The target was the energy transducer TonB from Bacteroidota, possibly a single domain of it: MGLEAFYKYIGANYKIPEEVTKNKLKGRVFASFIVEKDGSLSNIKILRDMGYGTGEEAVRVLKESPKWKPGKINGKPVRTMYSLPISIKSE

The starting binder was an antibody Fv: VH: EVKLLESGPGLVAPSESLSITCTISGFSLTDYGVSWIRQPPGKGLEWLGVIDAVGIKDFNSLFKSRLSITRDNSKSQVFLEMDSLQTDDTAMYYCAKIKIYLIIDYWGQGTSVTVSS VL: EIVMTQSPKFMSTSIGDRVNITCKATQNVGNQLTWYQQKPGQSPQALIFLTSNRFTGVPARFTGSGSGTDFTLTINNVKSEDLADYFCLQEFLLPMTFGSGTKLEIK

The two are predicted to dock like this:
């Protein structure tokens, strides 16, 4: 899947921690990971979160992610690093 | 059709504040974020900050202490404010639409700001 | 911050030529690299996102390649309207940083 599908997946699957909703917080979680040659995700790291379990939930959601389309060089799949924000706003 | 239009003061005295209004059409601020960028004369582009579709902001740390980004969704406007301007803040200032995440797809036409006594 | 260095800084070319403009990052930015064109007196216009994807309406003669720290914008069959400044942008880490720029002139 690509960036648009990723953010759709996050919107459908990311569970905003209760403390964020209770305190009407908003912020970003920055996650990095590697998309492997087979499209699986590895080396998931949280570069920045807002506490309250927001980073841990991002890790859970990324570990459960559908396979991504791998990057390619000269038609051959390669490992690619991503660093992406997840925006969190309590409603 | 997506459009962004910056409106600013043109000339600002040193130590004064800058306010620039970005008026958008062809998209909703609740769907897409806006980034602010500047280009000093004869120099490269500098990213200033962003406000995303949900209203979350981030700033370039070099400018963070002097910057404010706000919006009024009902007026389709985003506002950039910068305090304590000096001559090296002279630049063309742009607002730009976020396609997805932080990727910029459309730029405004820019507004020139000169800081001079 | 991540420094993006472009080369060449200046290039003079002829209509019909193939041009390569490079952008190098001081650290790995994955594929999160976008290319822009700024014609004289105009605001920037988007060309390529995520290294190799053309924005809507961008002619096929513009292509992008690379990954990690080394990226290339290729302009095939250069046309007179391609006279512009070209620059890259990394969106991997905040602050986002622009490349130093390449000025393309047409002989």
């Amino acid at each position: 899947m690509g960036l648009e599908a990723f953010y759709k997946y996050i919107g459908a699957n990311y569970k905003i921690p209760e403390e964020v909703t209770k305190n009407k917080l908003k912020g970003r979680v920055f996650a990095s990971f590697i998309v492997e040659k087979d499209g699986s995700l590895s080396n998931i790291k949280i570069l920045r979160d807002m506490g309250y379990g927001t980073g841990e939930e991002a890790v859970r959601v990324l570990k459960e992610s559908p396979k991504w389309k791998p990057g390619k060089i000269n038609g051959k799949p390669v490992r690619t690093m991503y660093s992406l924000p997840i925006s969190i706003k309590s409603e | 059709e997506v459009k962004l239009l910056e409106s600013g003061p043109g000339l600002v005295a040193p130590s004064e504040s800058l306010s620039i209004t970005c008026t958008i059409s062809g998209f909703s601020l609740t769907d897409y974020g806006v980034s602010w960028i500047r280009q000093p004369p004869g120099k490269g582009l500098e990213w200033l900050g962003v406000i995303d579709a949900v209203g979350i902001k981030d700033f370039n740390s070099l400018f963070k202490s002097r910057l404010s980004i706000t919006r009024d969704n009902s007026k389709s406007q985003v506002f950039l404010e910068m305090d304590s301007l000096q001559t090296d803040d002279t630049a063309m200032y742009y607002c730009a639409k976020i396609k997805i995440y932080l990727i910029i797809d459309y730029w405004g036409q820019g507004t020139s700001v000169t800081v001079s006594s | 911050e991540i420094v993006m260095t472009q080369s060449p800084k200046f290039m003079s070319t002829s209509i019909g030529d193939r041009v390569n403009i490079t952008c190098k990052a001081t650290q790995n930015v994955g594929n999160q690299l976008t290319w822009y064109q700024q014609k004289p007196g105009q605001s920037p216009q988007a060309l390529i996102f995520l290294t190799s994807n053309r924005f809507t309406g961008v002619p096929a003669r513009f292509t992008g390649s690379g990954s990690g720290t080394d990226f290339t914008l290729t302009i095939n069959n250069v046309k007179s309207e391609d006279l512009a400044d070209y620059f890259c942008l990394q969106e991997f880490l905040l602050p986002m940083t622009f490349g130093s720029g390449t000025k393309l002139e047409i002989k």

The site combined a helical patch (L3, E4 and Y7) with strands that presented the basic K26, R28, R48 and K89 and the stretch from T80 to S87. The heavy chain met the basic residues with CDR-H2 and the helical patch with CDR-H3, while the light chain lay mainly against T80 through S83. Binder residues carry the prefix H: or L: and are numbered sequentially along each chain; target residues have no prefix. All structures and changes in binding came from computation, not experiment. Each mutant was made from, and compared with, the best design so far, the incumbent.

The first mutant carried H:I100->Q, at a CDR-H3 isoleucine that rested against L3, E4 and Y7. It was expected to be a weaker binder. The glutamine only grazed E4, suggesting that a polar amide was a poor substitute for hydrocarbon against the leucine and the aromatic ring.

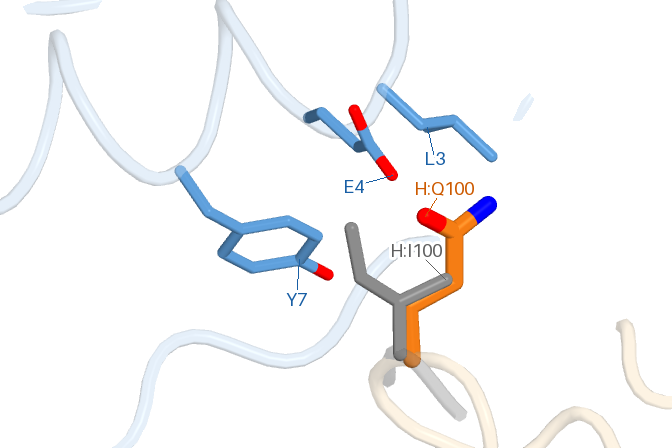
H:I100->Q beside L3, E4 and Y7, with the old side chain gray, the new one orange and target residues blue. Throughout, dashed lines are the polar contacts of just the one model drawn; the text follows the consensus of the predictions, so the two can differ.

H:I100->E put a negative charge in place of the same isoleucine. This mutant was also expected to bind more weakly, and it could not be placed reliably on the target. A carboxylate is costly to strip of water, and nearby E4 may have repelled it.

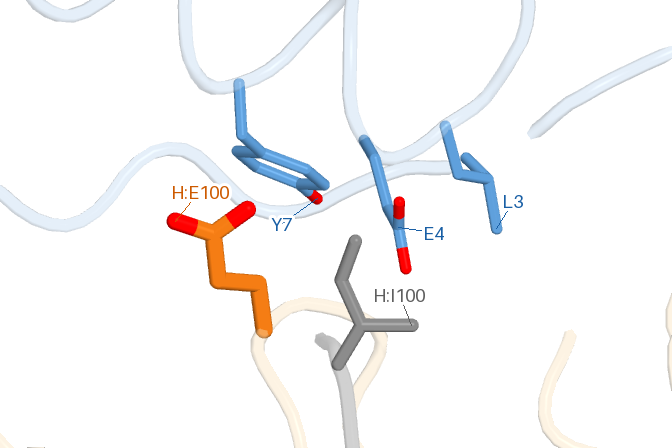
H:I100->E near L3, E4 and Y7, with the mutant laid onto the incumbent's pose.

The next mutant paired H:I100->H with L:L50->M in CDR-L2; both old residues touched L3. The prediction was a weaker binder. The histidine found no lasting contact, and the methionine lay against Y82 instead. H:K57 lost its backbone hydrogen bond to R28, and L:N31 its hydrogen bond and packing with Y82. Uncovering the helical patch was a plausible cause, though the edits could not be judged separately.

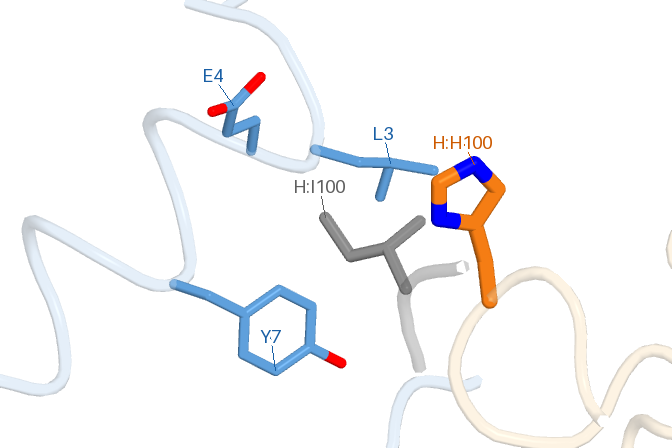
H:I100->H with L3, E4 and Y7.

H:K57->D reversed the charge of a CDR-H2 residue that made a backbone hydrogen bond to R28. The mutant was expected to be a stronger binder and became the incumbent. Aspartate kept the same bond, so the contacts did not explain the gain. Exchanging a positive charge for a negative one may have suited this basic part of the target.

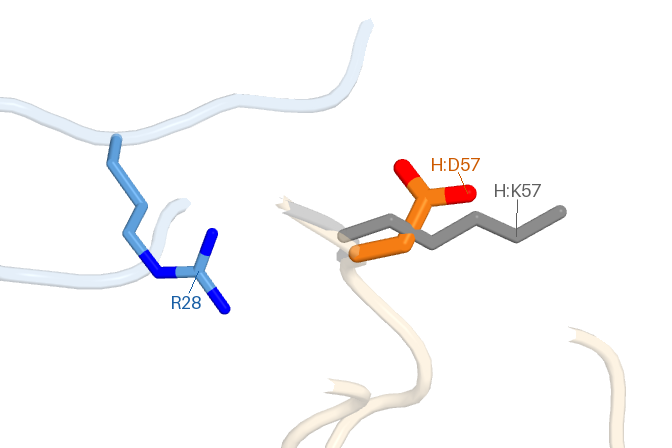
H:K57->D beside R28.

L:G30->N added a side chain to a CDR-L1 glycine that just brushed M81. A much weaker binder was predicted, and no dependable bound arrangement emerged. The loop may have needed the small size or backbone freedom of glycine.

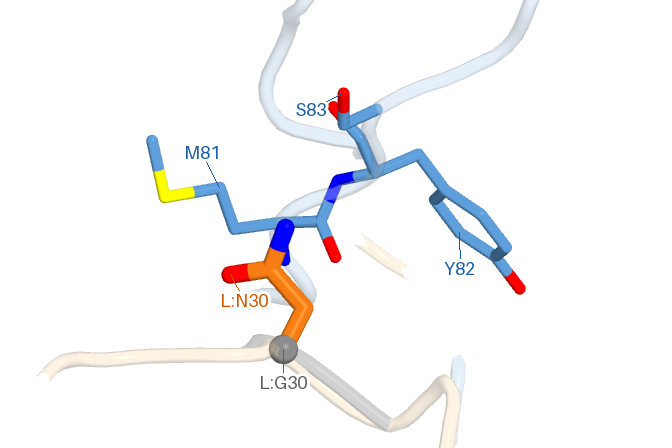
L:G30->N near M81, Y82 and S83, with the mutant laid onto the incumbent's pose.

H:I56->V shortened a CDR-H2 residue that lay against K26, G27, R28, S87 and I88 and had a backbone hydrogen bond to R28. Stronger binding was expected, and the edit joined H:K57->D in the incumbent. Valine retained the bond and the packing with G27 and R28. Its narrower footprint did not itself account for the gain, but a smaller branched side chain may have sat more easily against the strand.

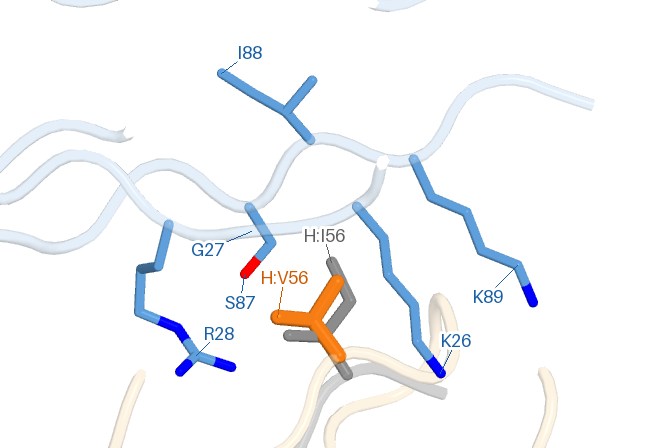
H:I56->V among K26, G27, R28, S87, I88 and K89.

H:Y101->L and L:Q32->A came together. The CDR-H3 tyrosine touched L3, Y7, L84 and P85, while the CDR-L1 glutamine leaned on Y82 and hydrogen-bonded to the backbone of S83. This mutant was expected to be a stronger binder, and both edits were carried forward.

Leucine kept the tyrosine's partners, whereas alanine made no persistent contact. Elsewhere, H:L102 reached F30, L:F92 reached S32, and L:N31 formed a backbone-to-backbone hydrogen bond with M81. The hydrogen bonds from H:D57 to R28 and from L:N31 to Y82 disappeared, as did the contact of L:L50 with L3. The smaller side chains may have let the loops settle differently against the strands, but neither edit could be credited alone.

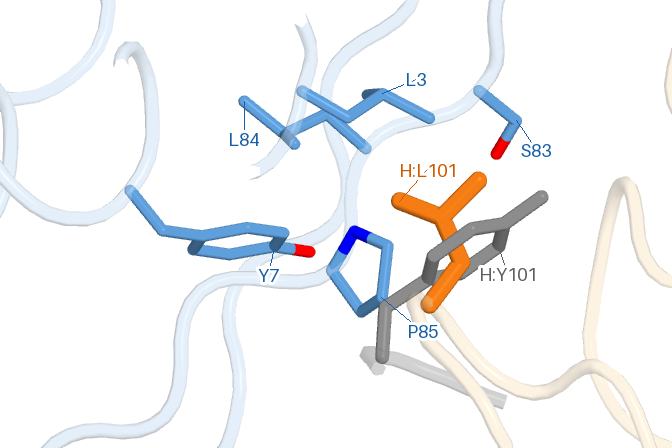
H:Y101->L with L3, Y7, S83, L84 and P85.

L:F92->Y and L:L93->I altered neighbors in CDR-L3. The phenylalanine contacted S32, L47, M81 and S83, with a backbone hydrogen bond to S83, and the leucine touched L47. The pair was expected to give a far weaker binder. Tyrosine lost M81 but kept the rest, and isoleucine only skimmed F30 and L47. The added hydroxyl, the shifted branch point or both may have spoiled a close fit.

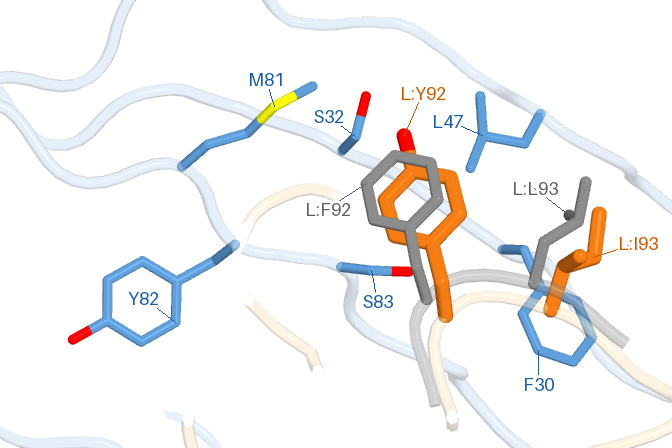
L:F92->Y and L:L93->I with F30, S32, L47, M81, Y82 and S83.

H:V54->D placed an acid in CDR-H2, where valine made a backbone hydrogen bond to K89. Binding was predicted to be much weaker. The bond survived, leaving no clear explanation in the contacts. The aspartate gained no salt bridge and may have paid for partial burial without compensation.

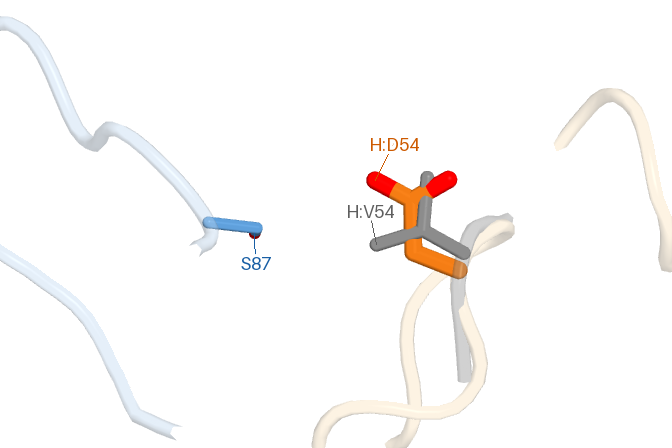
H:V54->D near S87.

H:I100->G removed the side chain that covered L3, E4 and Y7. The expected result was a far weaker binder. Glycine made only glancing contact with L3, and neighboring H:L101 lost P85. Together with the polar replacements, this suggested that the position needed nonpolar bulk, which perhaps also steadied the loop.

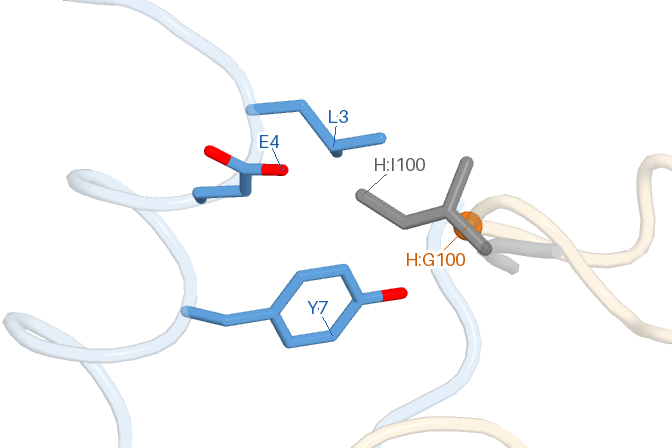
H:I100->G beside L3, E4 and Y7.

L:G30->R introduced a long, charged side chain at the glycine beside M81. This mutant was expected to be a much weaker binder. The Fv adopted a different pose, in which the arginine lightly touched D49, M50 and G51. As with asparagine, the original arrangement apparently could not accommodate the replacement.

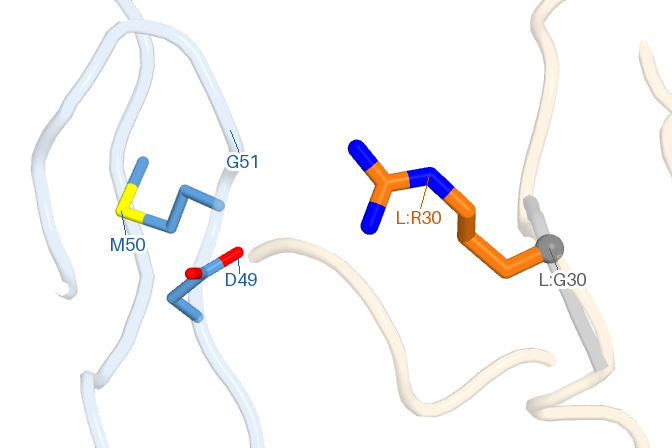
L:G30->R near D49, M50 and G51, with the incumbent laid onto the new pose.

In L:N31->Y, an aromatic ring replaced the CDR-L1 asparagine that lay against T80 and Y82 and bonded backbone to backbone with M81. Far weaker binding was expected. Tyrosine kept T80 and the backbone bond but lost Y82, and H:L102 came away from P85. The ring was probably too large to fit as the asparagine had.

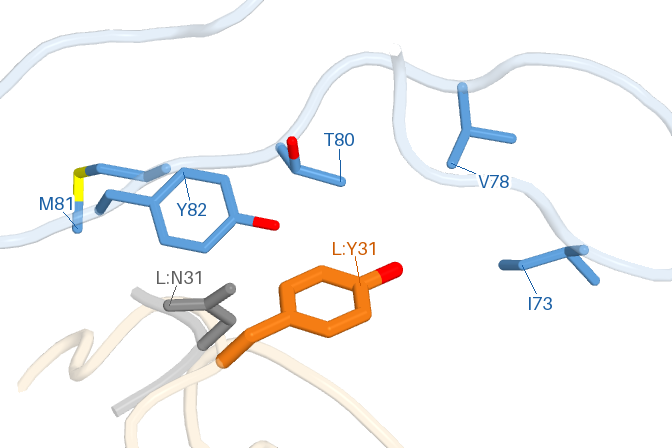
L:N31->Y with I73, V78, T80, M81 and Y82.

L:G30->P exchanged the flexible glycine next to M81 for a rigid residue. The mutant was predicted to be a much weaker binder. Proline did press against M81, but L:N28 and L:F92 both lost their hold on it. Since amide, basic and cyclic replacements had all fared badly, the loop likely depended on a shape or clearance that glycine allowed.

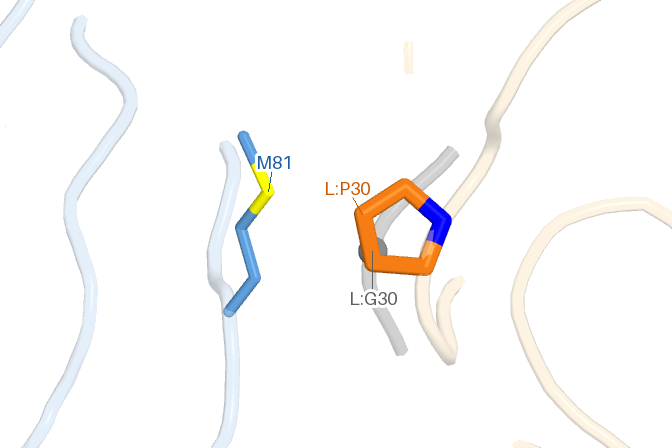
L:G30->P beside M81.

H:D58->F was combined with L:V29->I. The CDR-H2 aspartate formed salt bridges with R28 and R48, while the CDR-L1 valine had only marginal contact with M81. A far weaker binder was expected, and its position on the target was uncertain. Phenylalanine could not supply those salt bridges, which was the likelier cause, although a contribution from the isoleucine could not be excluded.

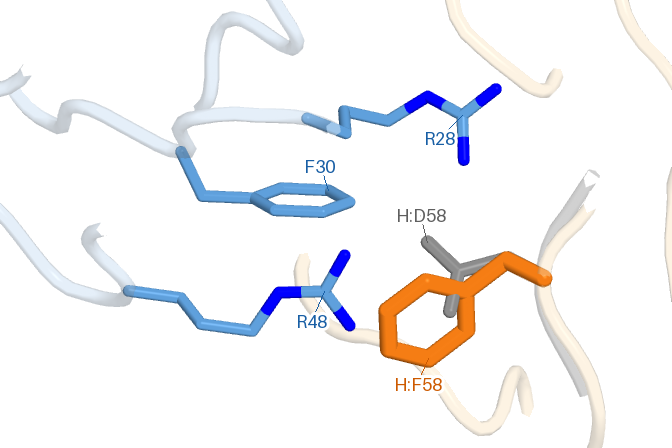
H:D58->F near R28, F30 and R48, with the mutant laid onto the incumbent's pose.

H:D52->K reversed the charge of a CDR-H2 aspartate that formed a salt bridge with R28 and a hydrogen bond with S87. This mutant was expected to bind much more weakly, and no convincing complex was obtained. Lysine presumably replaced attraction to R28 with repulsion.

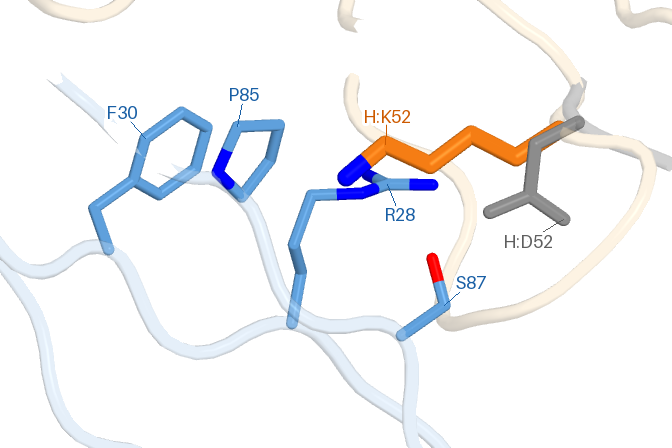
H:D52->K near R28, F30, P85 and S87, with the mutant laid onto the incumbent's pose.

The best design overall carried H:I56->V, H:K57->D, H:Y101->L and L:Q32->A. Its interface was modelled with confidence, and it was expected to be a far stronger binder than the starting Fv: VH: EVKLLESGPGLVAPSESLSITCTISGFSLTDYGVSWIRQPPGKGLEWLGVIDAVGVDDFNSLFKSRLSITRDNSKSQVFLEMDSLQTDDTAMYYCAKIKILLIIDYWGQGTSVTVSS VL: EIVMTQSPKFMSTSIGDRVNITCKATQNVGNALTWYQQKPGQSPQALIFLTSNRFTGVPARFTGSGSGTDFTLTINNVKSEDLADYFCLQEFLLPMTFGSGTKLEIK

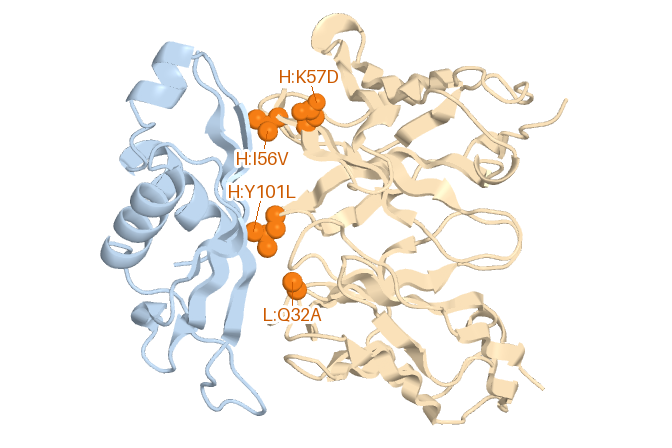
The final complex, with the target pale blue, the binder pale orange and the side chains that differ from the start as orange spheres.

Against the basic part of TonB, the predictions favored acids at H:D52, facing R28 and S87, and at H:D58, facing R28 and R48. They also preferred aspartate to lysine at H:57 and compact valines at H:54 and H:56, whose backbones bonded to K89 and R28. For the surface formed by L3, Y7, F30, L84 and P85, they favored the aliphatic run of H:I100, H:L101 and H:L102, although H:L101 was tested only alongside L:A32 and H:L102 was never varied. On the light chain, the favored arrangement kept glycine at L:30, the modest L:N31 along T80 to Y82, and L:F92 and L:L93 against the strands around S83 and L47, with L:L94 on F30.

The predictions argued against polar residues or glycine at H:100, a positive charge at H:52, an acid at H:54, replacing L:G30 and putting a large ring at L:31. With less certainty about the individual edits, they also disfavored giving up H:D58 or reshaping L:F92 and L:L93.